A glutamate on a helix of the target sits within reach of three binder side chains: a lysine, a leucine and a serine. Beside that helix runs a strand whose backbone is open to hydrogen bonding. The target is a choline/carnitine acyltransferase domain-containing protein from Protostomia, and the binder is a nanobody. Every structure and every effect on binding described here is computed rather than measured.

Target sequence: MARFLFFTEFQLDDKSKNFITEALIKYKKITDSLDINLLEFLDFGRNTCKKHKVSPDSIMQLAFQIAHYKLNKRFVSTYESCSTAAFKHGRTETMRPCTVETKAVCLDISSKDKPAREFIVEKIKKCSALHGQLIKEAAMGQGFDRHLFALRVLAEKNGKVPELYTDPAFSRLNHYVLSTSTLNSDALMLGAFGPVVPDGYGIGYSIWNDRLGSIVSNYRDHSDGAGYIQCLEQALRDLYDCLK

Starting nanobody, numbered sequentially rather than by an antibody scheme: EVQLLESGGGLVQAGDSLRLSCAASGRTNGVYTMGWFRQAPGKEREFVAAIKWYSDNTYYADSVKGRFTISRDNAKNTVYLQMNSLKPEDTAIYYCAALTILISSGRFTESQFDYWGQGTQVTVSS

Co-folded model of the target and the binder:
């Protein structure tokens, strides 16, 4: 499976945008089965999230889930790499940003008979608070997936693999259709990640003071990347319309 | 690579109508927005209208709202600009343009568009 990394700096001038575009074309030719789609969302960014006391990262993760639900009408496992200032020397943790609370917002936003805006905003704020708690837990080594891994290692030492780890439901839980990572850098292109499952999406994203950006990769014949990024734009707009 | 070919320009009288066409060919599956810009003699190229390729969202410059209508025919990979109630100040070279990045703004600038046609002249006499 071919993987590549790239990054889009949204404050770049036209000459820099041309270099990034040429690099994307080259990588696409090398990985013929991979589609790349870019979104530049100019309606809001970090400052609006701060004004409404919600985490910008939580809003992005919620938008990814809403976009997938709008497109495919099902909820899927999401991977987010957890990187904080508390981590040293390349230590990373993973977290699962898809929760009962985020699913509730996805349903409300996608409903023909939407609840009143105030009720949706209250749920968005719950999602943001829970997201922050899950990141803290992952950063302190208290993440659920880390504990499950440790238990499996201990069980394998004792010559038994619990039924949990062989259950098809567990495999489906680890089928990360949405594989996401933030591209927090002022440097030149860092790239984006490919999907980790055939029907999945590799999602890089950036959060600026007044705008948001995302680079979404997918396997051309297995999922709809152009449809996904259009649903992502709409999801961000729906969230903005709720907050403002 | 996307190639854009404009047609439908010409000389008309004030108050007349014209319909411009822009046929897109090549790798069009990554085009998110098609637009029209125009450049009058001695002036900078200015935005006229845009349409999202996969939705009904349309955008217009204030100077043309109510008179111009942008539309698309996805089966023909073609965008149209219907120009009604033409004025002498509409005289310009009209350029078709394609944008391959999804941009949420309705405020479009020349620098955002990746591919351009060669232009078609529209002249509106008094």
């Amino acid at each position: 499976m071919a993987r590549f990394l790239f990054f889009t700096e949204f404050q770049l001038d036209d000459k820099s945008k041309n270099f990034i575009t040429e690099a994307l074309i080259k990588y696409k030719k090398i990985t013929d089965s991979l589609d790349i789609n870019l979104l530049e969302f100019l309606d809001f960014g970090r400052n609006t999230c701060k004004k409404h006391k919600v985490s910008p990262d939580s809003i992005m993760q919620l938008a990814f889930q809403i976009a997938h639900y709008k497109l495919n009408k099902r909820f899927v496992s999401t991977y987010e790499s957890c990187s904080t200032a508390a981590f040293k020397h390349g230590r990373t943790e993973t977290m699962r940003p898809c929760t009962v609370e985020t699913k509730a917002v996805c349903l409300d936003i996608s409903s023909k008979d939407k609840p009143a805006r105030e009720f949706i905003v209250e749920k968005i704020k719950k999602c943001s608070a829970l997201h922050g708690q899950l990141i803290k837990e992952a950063a302190m080594g208290q993440g659920f997936d880390r504990h499950l891994f440790a238990l499996r290692v201990l069980a394998e030492k004792n010559g038994k693999v619990p039924e949990l780890y062989t259950d098809p439901a567990f495999s489906r839980l680890n089928h990360y259709v949405l594989s996401t990572s933030t591209l927090n850098s002022d440097a030149l292109m860092l790239g984006a990640f490919g999907p980790v499952v055939p029907d999945g999406y590799g999602i890089g994203y950036s959060i600026w003071n007044d705008r948001l950006g995302s680079i979404v990769s997918n396997y051309r014949d297995h999922s709809d990347g152009a449809g996904y990024i259009q649903c992502l734009e709409q999801a961000l707009r729906d969230l903005y319309d709720c907050l403002k | 690579e996307v190639q854009l070919l404009e047609s439908g320009g010409g000389l008309v009288q004030a108050g007349d109508s014209l319909r411009l066409s822009c046929a897109a060919s090549g790798r069009t599956n990554g085009v998110y927005t098609m637009g029209w810009f125009r450049q009058a003699p001695g002036k900078e190229r200015e935005f006229v209208a845009a349409i999202k390729w996969y939705s009904d969202n349309t955008y217009y410059a204030d100077s043309v709202k109510g008179r111009f209508t942008i539309s698309r025919d996805n089966a023909k990979n073609t965008v149209y600009l219907q120009m009604n109630s033409l004025k002498p100040e509409d005289t310009a070279i009209y350029y078709c343009a394609a944008l391959t990045i999804l941009i949420s703004s309705g405020r479009f600038t020349e620098s955002q568009f990746d591919y351009w046609g060669q232009g078609t002249q529209v002249t509106v006499s008094s």

The binder's CDR3 pairs with the target strand, L102 making backbone hydrogen bonds to L38 and E40, and S104 to E40. Binder I101 rests on target L38, and binder I103 and S105 on target L42. From CDR1 and CDR2, Y32, Y54 and K52 meet the target helix at I229, Q230 and the glutamate, E233, respectively. This nanobody is the first working design, and mutations carry forward only when a candidate improves on the working design.

The first candidate, K52R with L102R, is predicted to bind far worse. Binder K52 had formed a salt bridge with target E233, while L102 lay against target L39, I229, Q230 and E233. The candidate cannot be placed reliably on the target. Arginine preserves the charge at 52, so the likelier problem is a new charge in the partly nonpolar site around 102.

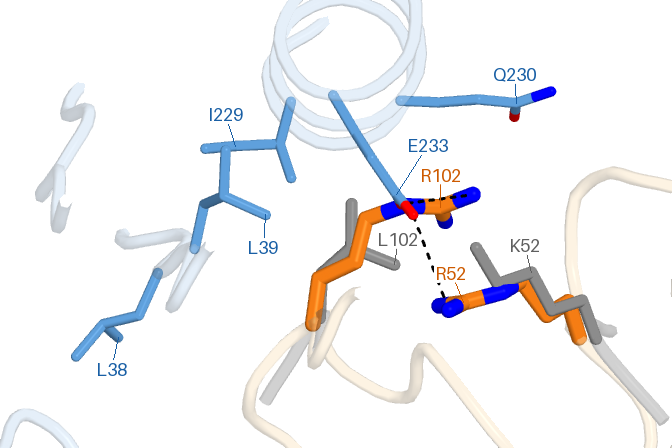
L102R and K52R near target L39, I229 and E233, with old side chains gray, new ones orange and target residues blue. The close-ups each come from a single predicted structure, whose polar contacts are dashed; the text follows the consensus of the predictions, so the two can differ.

S104M with S111I gives a much poorer predicted binder, with no dependable pose. Binder S111 only grazed target D14, but S104 nestled against target F41 and E233 and hydrogen-bonded to D43 and the L42 backbone. Methionine is longer and has no hydroxyl, which probably suits this polar niche badly.

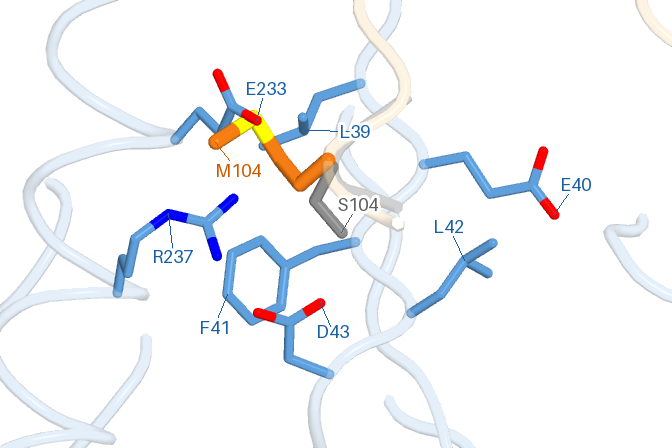
S104M laid onto the earlier pose, among target F41, L42, D43 and E233.

Y54G and I103R together are predicted to diminish binding. In CDR2, glycine gives up most of the tyrosine's contact with target Q230. In CDR3, arginine leaves target L42 for a salt bridge with E40. The new ion pair apparently does not repay the packing lost at the two positions.

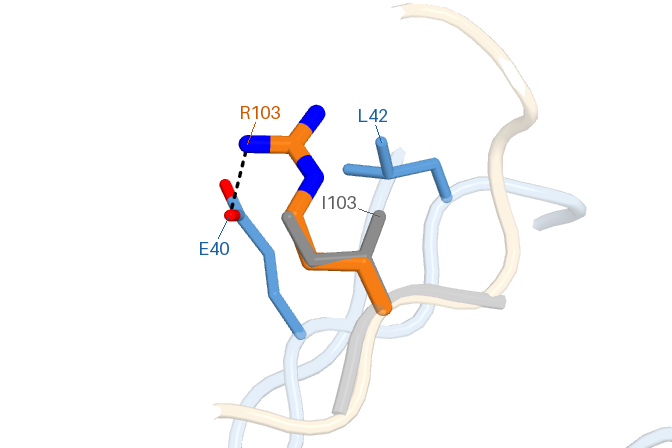
I103R beside target E40 and L42.

The candidate carrying Y32F and N57D is predicted to bind better and becomes the working design. Binder Y32 had hydrogen-bonded to target N37 and touched I229. Without the hydroxyl, the ring lies against target N37, A226, I229 and Q230, although binder I103 loosens from target L42. Position 57 in CDR2 makes no lasting contact either way, so broader ring packing is the plausible, though unisolated, cause.

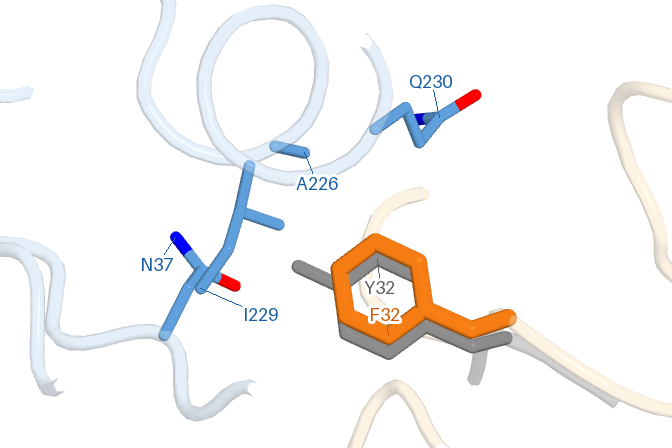
Y32F beside target N37, A226, I229 and Q230.

Combining Y54N with L102R is predicted to diminish binding sharply, and no trustworthy complex emerges. The binder loses both the ring that covered target Q230 and the leucine between target L39 and I229. L102R has now fared badly with two different partners, strengthening the suspicion that this spot disfavors a long, charged side chain.

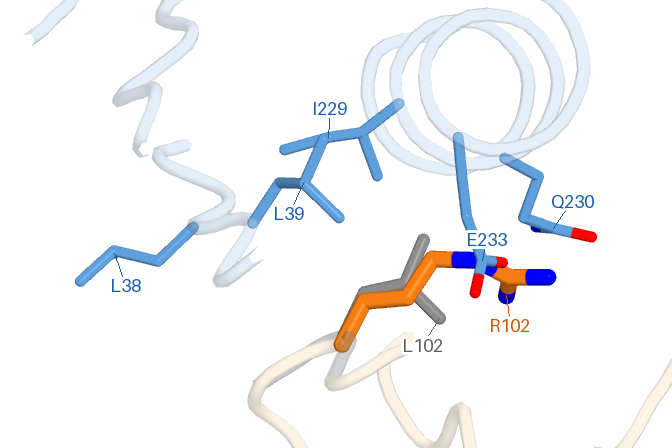
L102R laid onto the earlier pose, near target L39, I229 and E233.

With I103H and S104V, the nanobody is predicted to bind far worse, and its position becomes uncertain. Binder I103 was only brushing the target, so S104 had more to lose. Valine is fairly small, but it is branched and cannot replace the hydroxyl's hydrogen bonding in the target loop at L42 and D43.

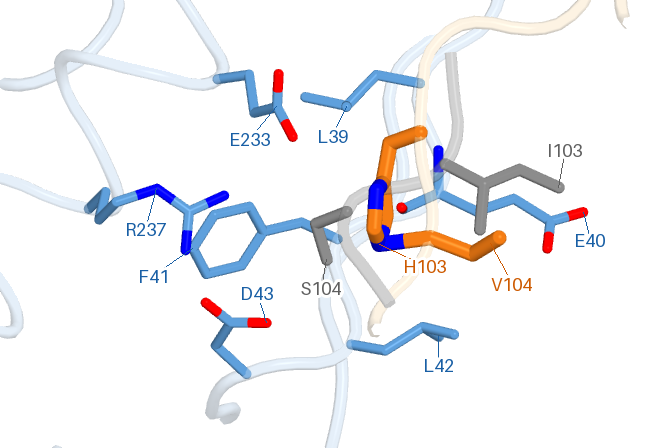
S104V and I103H laid onto the earlier pose, near target E40, F41, L42 and D43.

N29D plus Y54D makes a poorer predicted binder. Position 29 in CDR1 skims target A226 before and after. Binder D54 stays against target Q230 and adds a hydrogen bond to it, while binder I103 regains target L42. These contacts do not explain the decline, though added negative charge near target E233 might contribute.

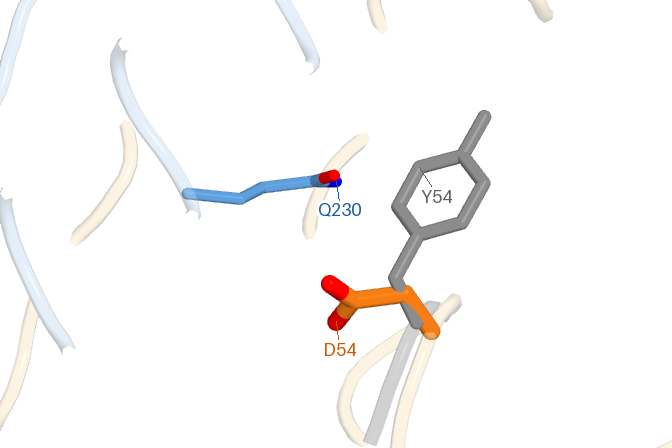
Y54D beside target Q230.

The triple mutation R27N, F32R and Y54F is predicted to diminish binding. In CDR1, N27 removes a positive charge from near target R220. Binder F54 keeps the contact with target Q230, and I103 again reaches target L42. Binder R32 hydrogen-bonds to target N37 but abandons A226, I229 and Q230, suggesting that covering the helix is worth more here than a polar link to the strand.

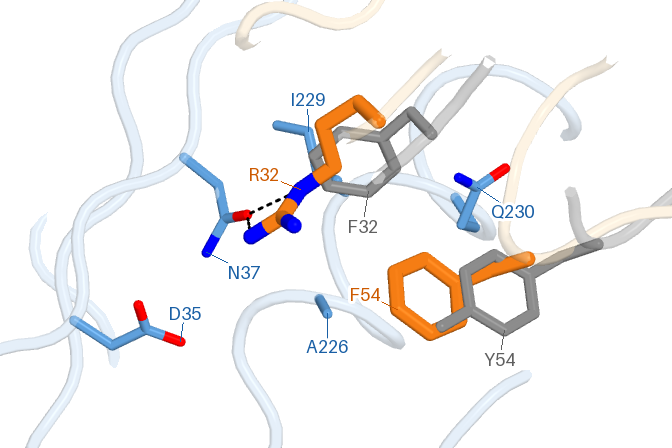
F32R and Y54F with target N37, A226, I229 and Q230.

F32Y with L102Y is a far poorer predicted binder and has no settled placement. The first mutation merely restores a tyrosine that the starting complex accommodated, which points toward the second. A rigid phenol ring may be too bulky for the space leucine fills between target L39 and I229.

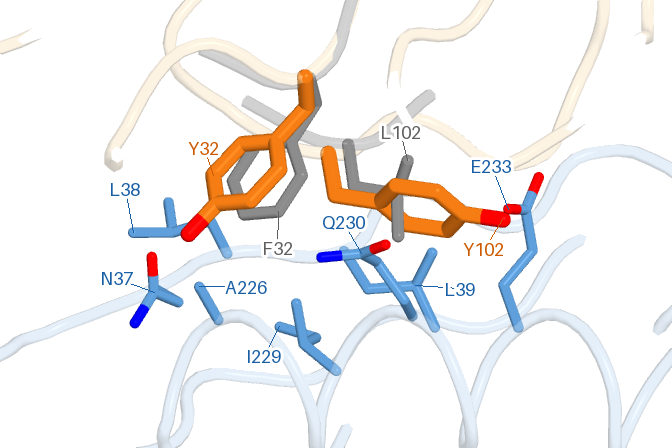
L102Y and F32Y laid onto the earlier pose, near target N37, L39 and I229.

L99R and Q112E, both in CDR3, are predicted to boost binding, and both join the working design. Neither position touches the target steadily, before or after. Elsewhere, binder I103 returns to target L42, binder S104 gains a backbone hydrogen bond to target R237, and binder R107 forms a salt bridge with target E40. The mutations may act indirectly by adjusting the shape of the loop.

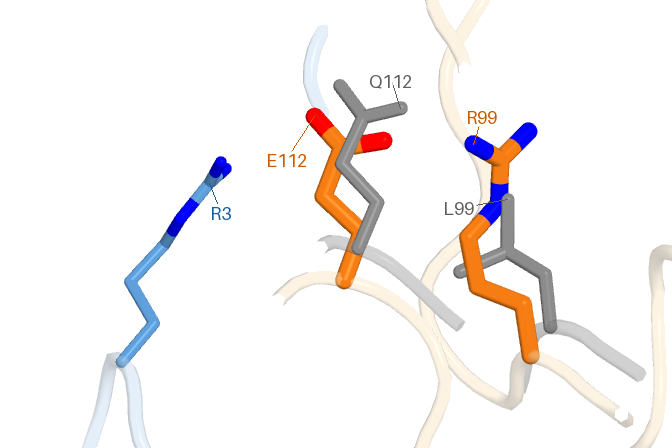
Q112E and L99R, shown with target R3.

A candidate bearing N29R, G30V and L102P is predicted to bind much worse, with no reliable docking. The two CDR1 positions had only glancing contacts, whereas L102 paired with the backbone of target L38 and E40. Proline lacks an amide hydrogen and constrains the chain, so it probably disrupts that pairing.

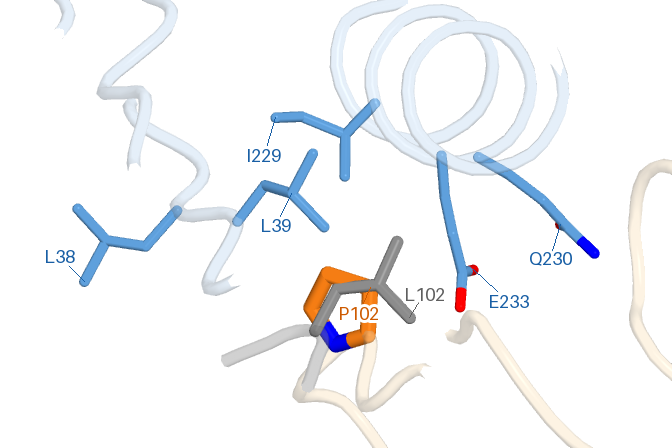
L102P near target L38, L39, I229 and E233.

Pairing S104Y with D114F is predicted to diminish binding greatly and leaves the complex ill-defined. Binder D114, late in CDR3, had no stable target contact, though it could support the loop. Tyrosine retains a hydroxyl at 104 but presumably holds it too far out to reproduce the serine's bonds to target L42 and D43.

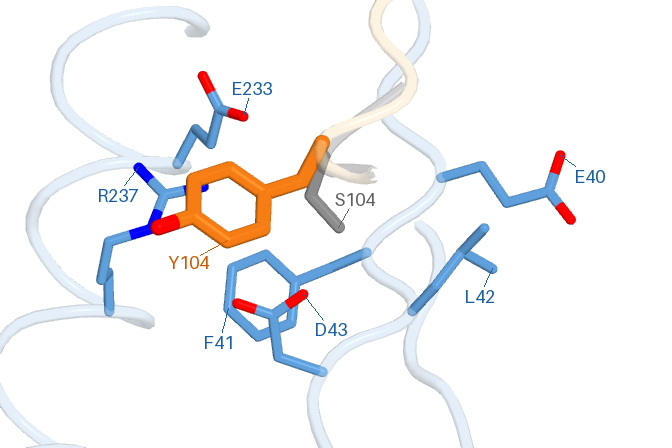
S104Y laid onto the earlier pose, among target F41, L42, D43 and R237.

Y54R, S104L and D114V yield a far poorer predicted binder, again without a credible pose. The ring on target Q230 is gone, and a nonpolar side chain replaces the serine beside target D43. The three effects cannot be separated, but the result matches the other candidates with a hydrophobic residue at binder position 104.

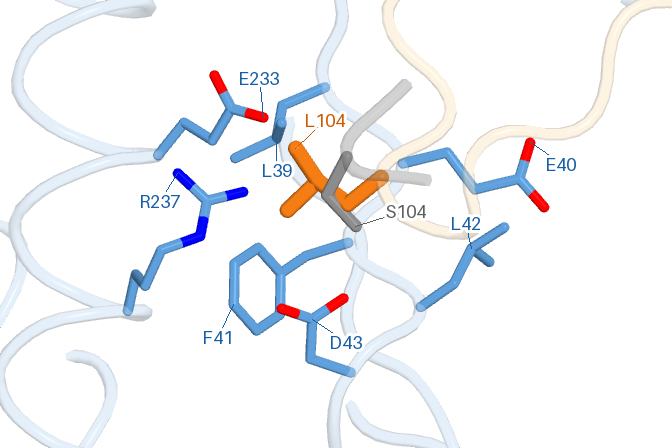
S104L laid onto the earlier pose, among target F41, D43 and E233.

With K52R, S55D and S105G, the nanobody is predicted to bind better, and all three enter the working design. Binder R52 keeps the salt bridge to target E233 and, like the lysine, lies near the positive target R237. Binder D55 brings a like charge close to target E233, G105 gives up the contact with target L42, and S104 loses its bond to target R237. The contacts offer no clear reason for the gain; arginine's broader charged group or glycine's backbone freedom might help.

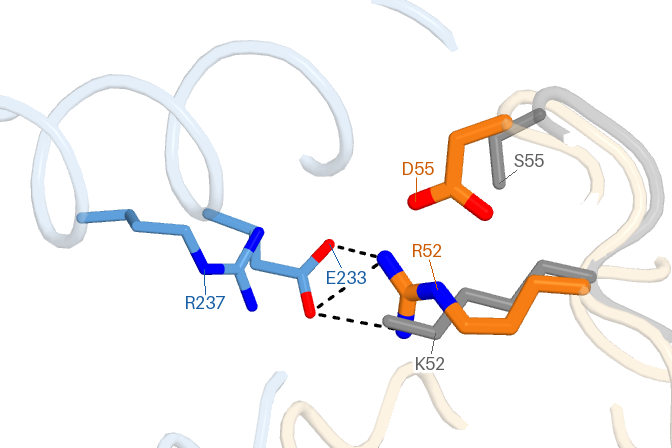
K52R and S55D near target E233 and R237.

R52D with I103L is predicted to bind far worse, and no convincing arrangement is found. Aspartate turns the binder's salt bridge with target E233 into a likely repulsion. That seems more disruptive than exchanging isoleucine for its isomer against target L42, although both may matter.

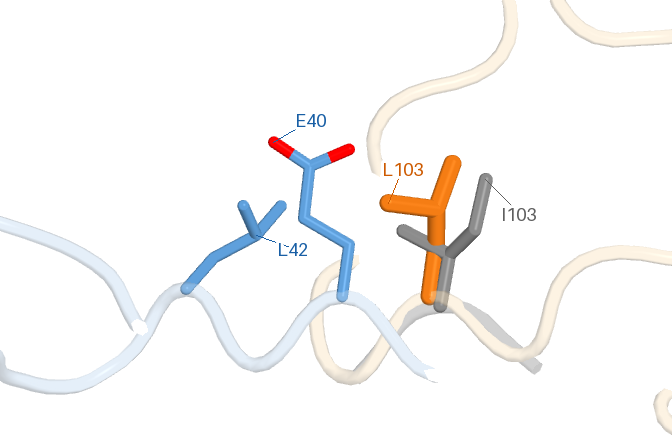
I103L beside target E40 and L42.

Together, R27F, S104H and R107K make a poorer predicted binder. Binder H104 keeps the backbone pairing with target E40, extends it to L42, and hydrogen-bonds to D43 and E233, while binder I103 gains contact with target E40. However, K107 loses the arginine's salt bridge to target E40 and its packing on L42, and binder F27 makes no lasting contact. Histidine's polar ring evidently can fit at 104, and the cost may lie at 107.

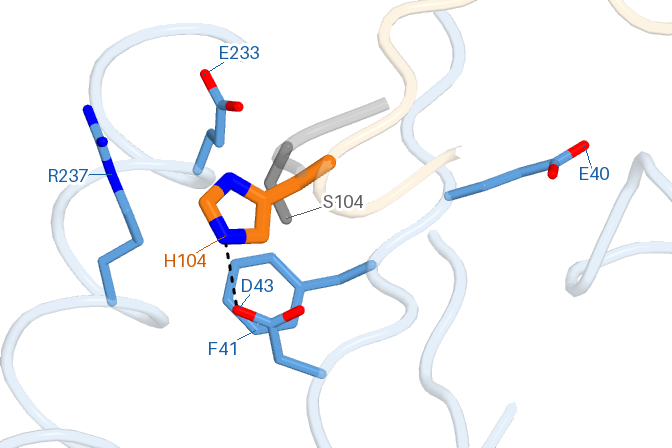
S104H with the old binder laid onto the new pose, among target E40, F41, D43, E233 and R237.

The best design overall carries Y32F, K52R, S55D, N57D, L99R, S105G and Q112E. It is predicted to bind far better than the starting nanobody, and its interface is modelled with confidence.

Final sequence: EVQLLESGGGLVQAGDSLRLSCAASGRTNGVFTMGWFRQAPGKEREFVAAIRWYDDDTYYADSVKGRFTISRDNAKNTVYLQMNSLKPEDTAIYYCAARTILISGGRFTESEFDYWGQGTQVTVSS

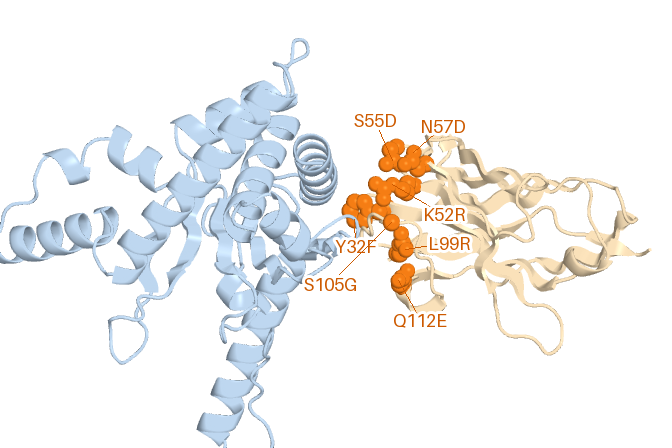
The final complex, with the target pale blue, the binder pale orange and side chains that differ from the start as orange spheres.

The predictions favor a binder whose CDR3 pairs with the target backbone at L38 and E40 through positions 102 and 104. They favor leucine at 102, between target L39 and I229, and a small hydrogen-bonding serine at 104, beside target L42 and D43. Isoleucines at binder 101 and 103 cover target L38 and L42, and arginine at binder 107 pairs with target E40. Along the helix, the preferred binder residues are phenylalanine at 32 over target A226 and I229, tyrosine at 54 on target Q230, and a positive side chain at 52 facing target E233.

Because mutations always come in groups here, each preference is an inference. With that caution, the predictions argue against arginine, tyrosine or proline at binder 102, hydrophobic side chains or tyrosine at 104, trading ring packing for a hydrogen bond at 32, and a negative charge at 52.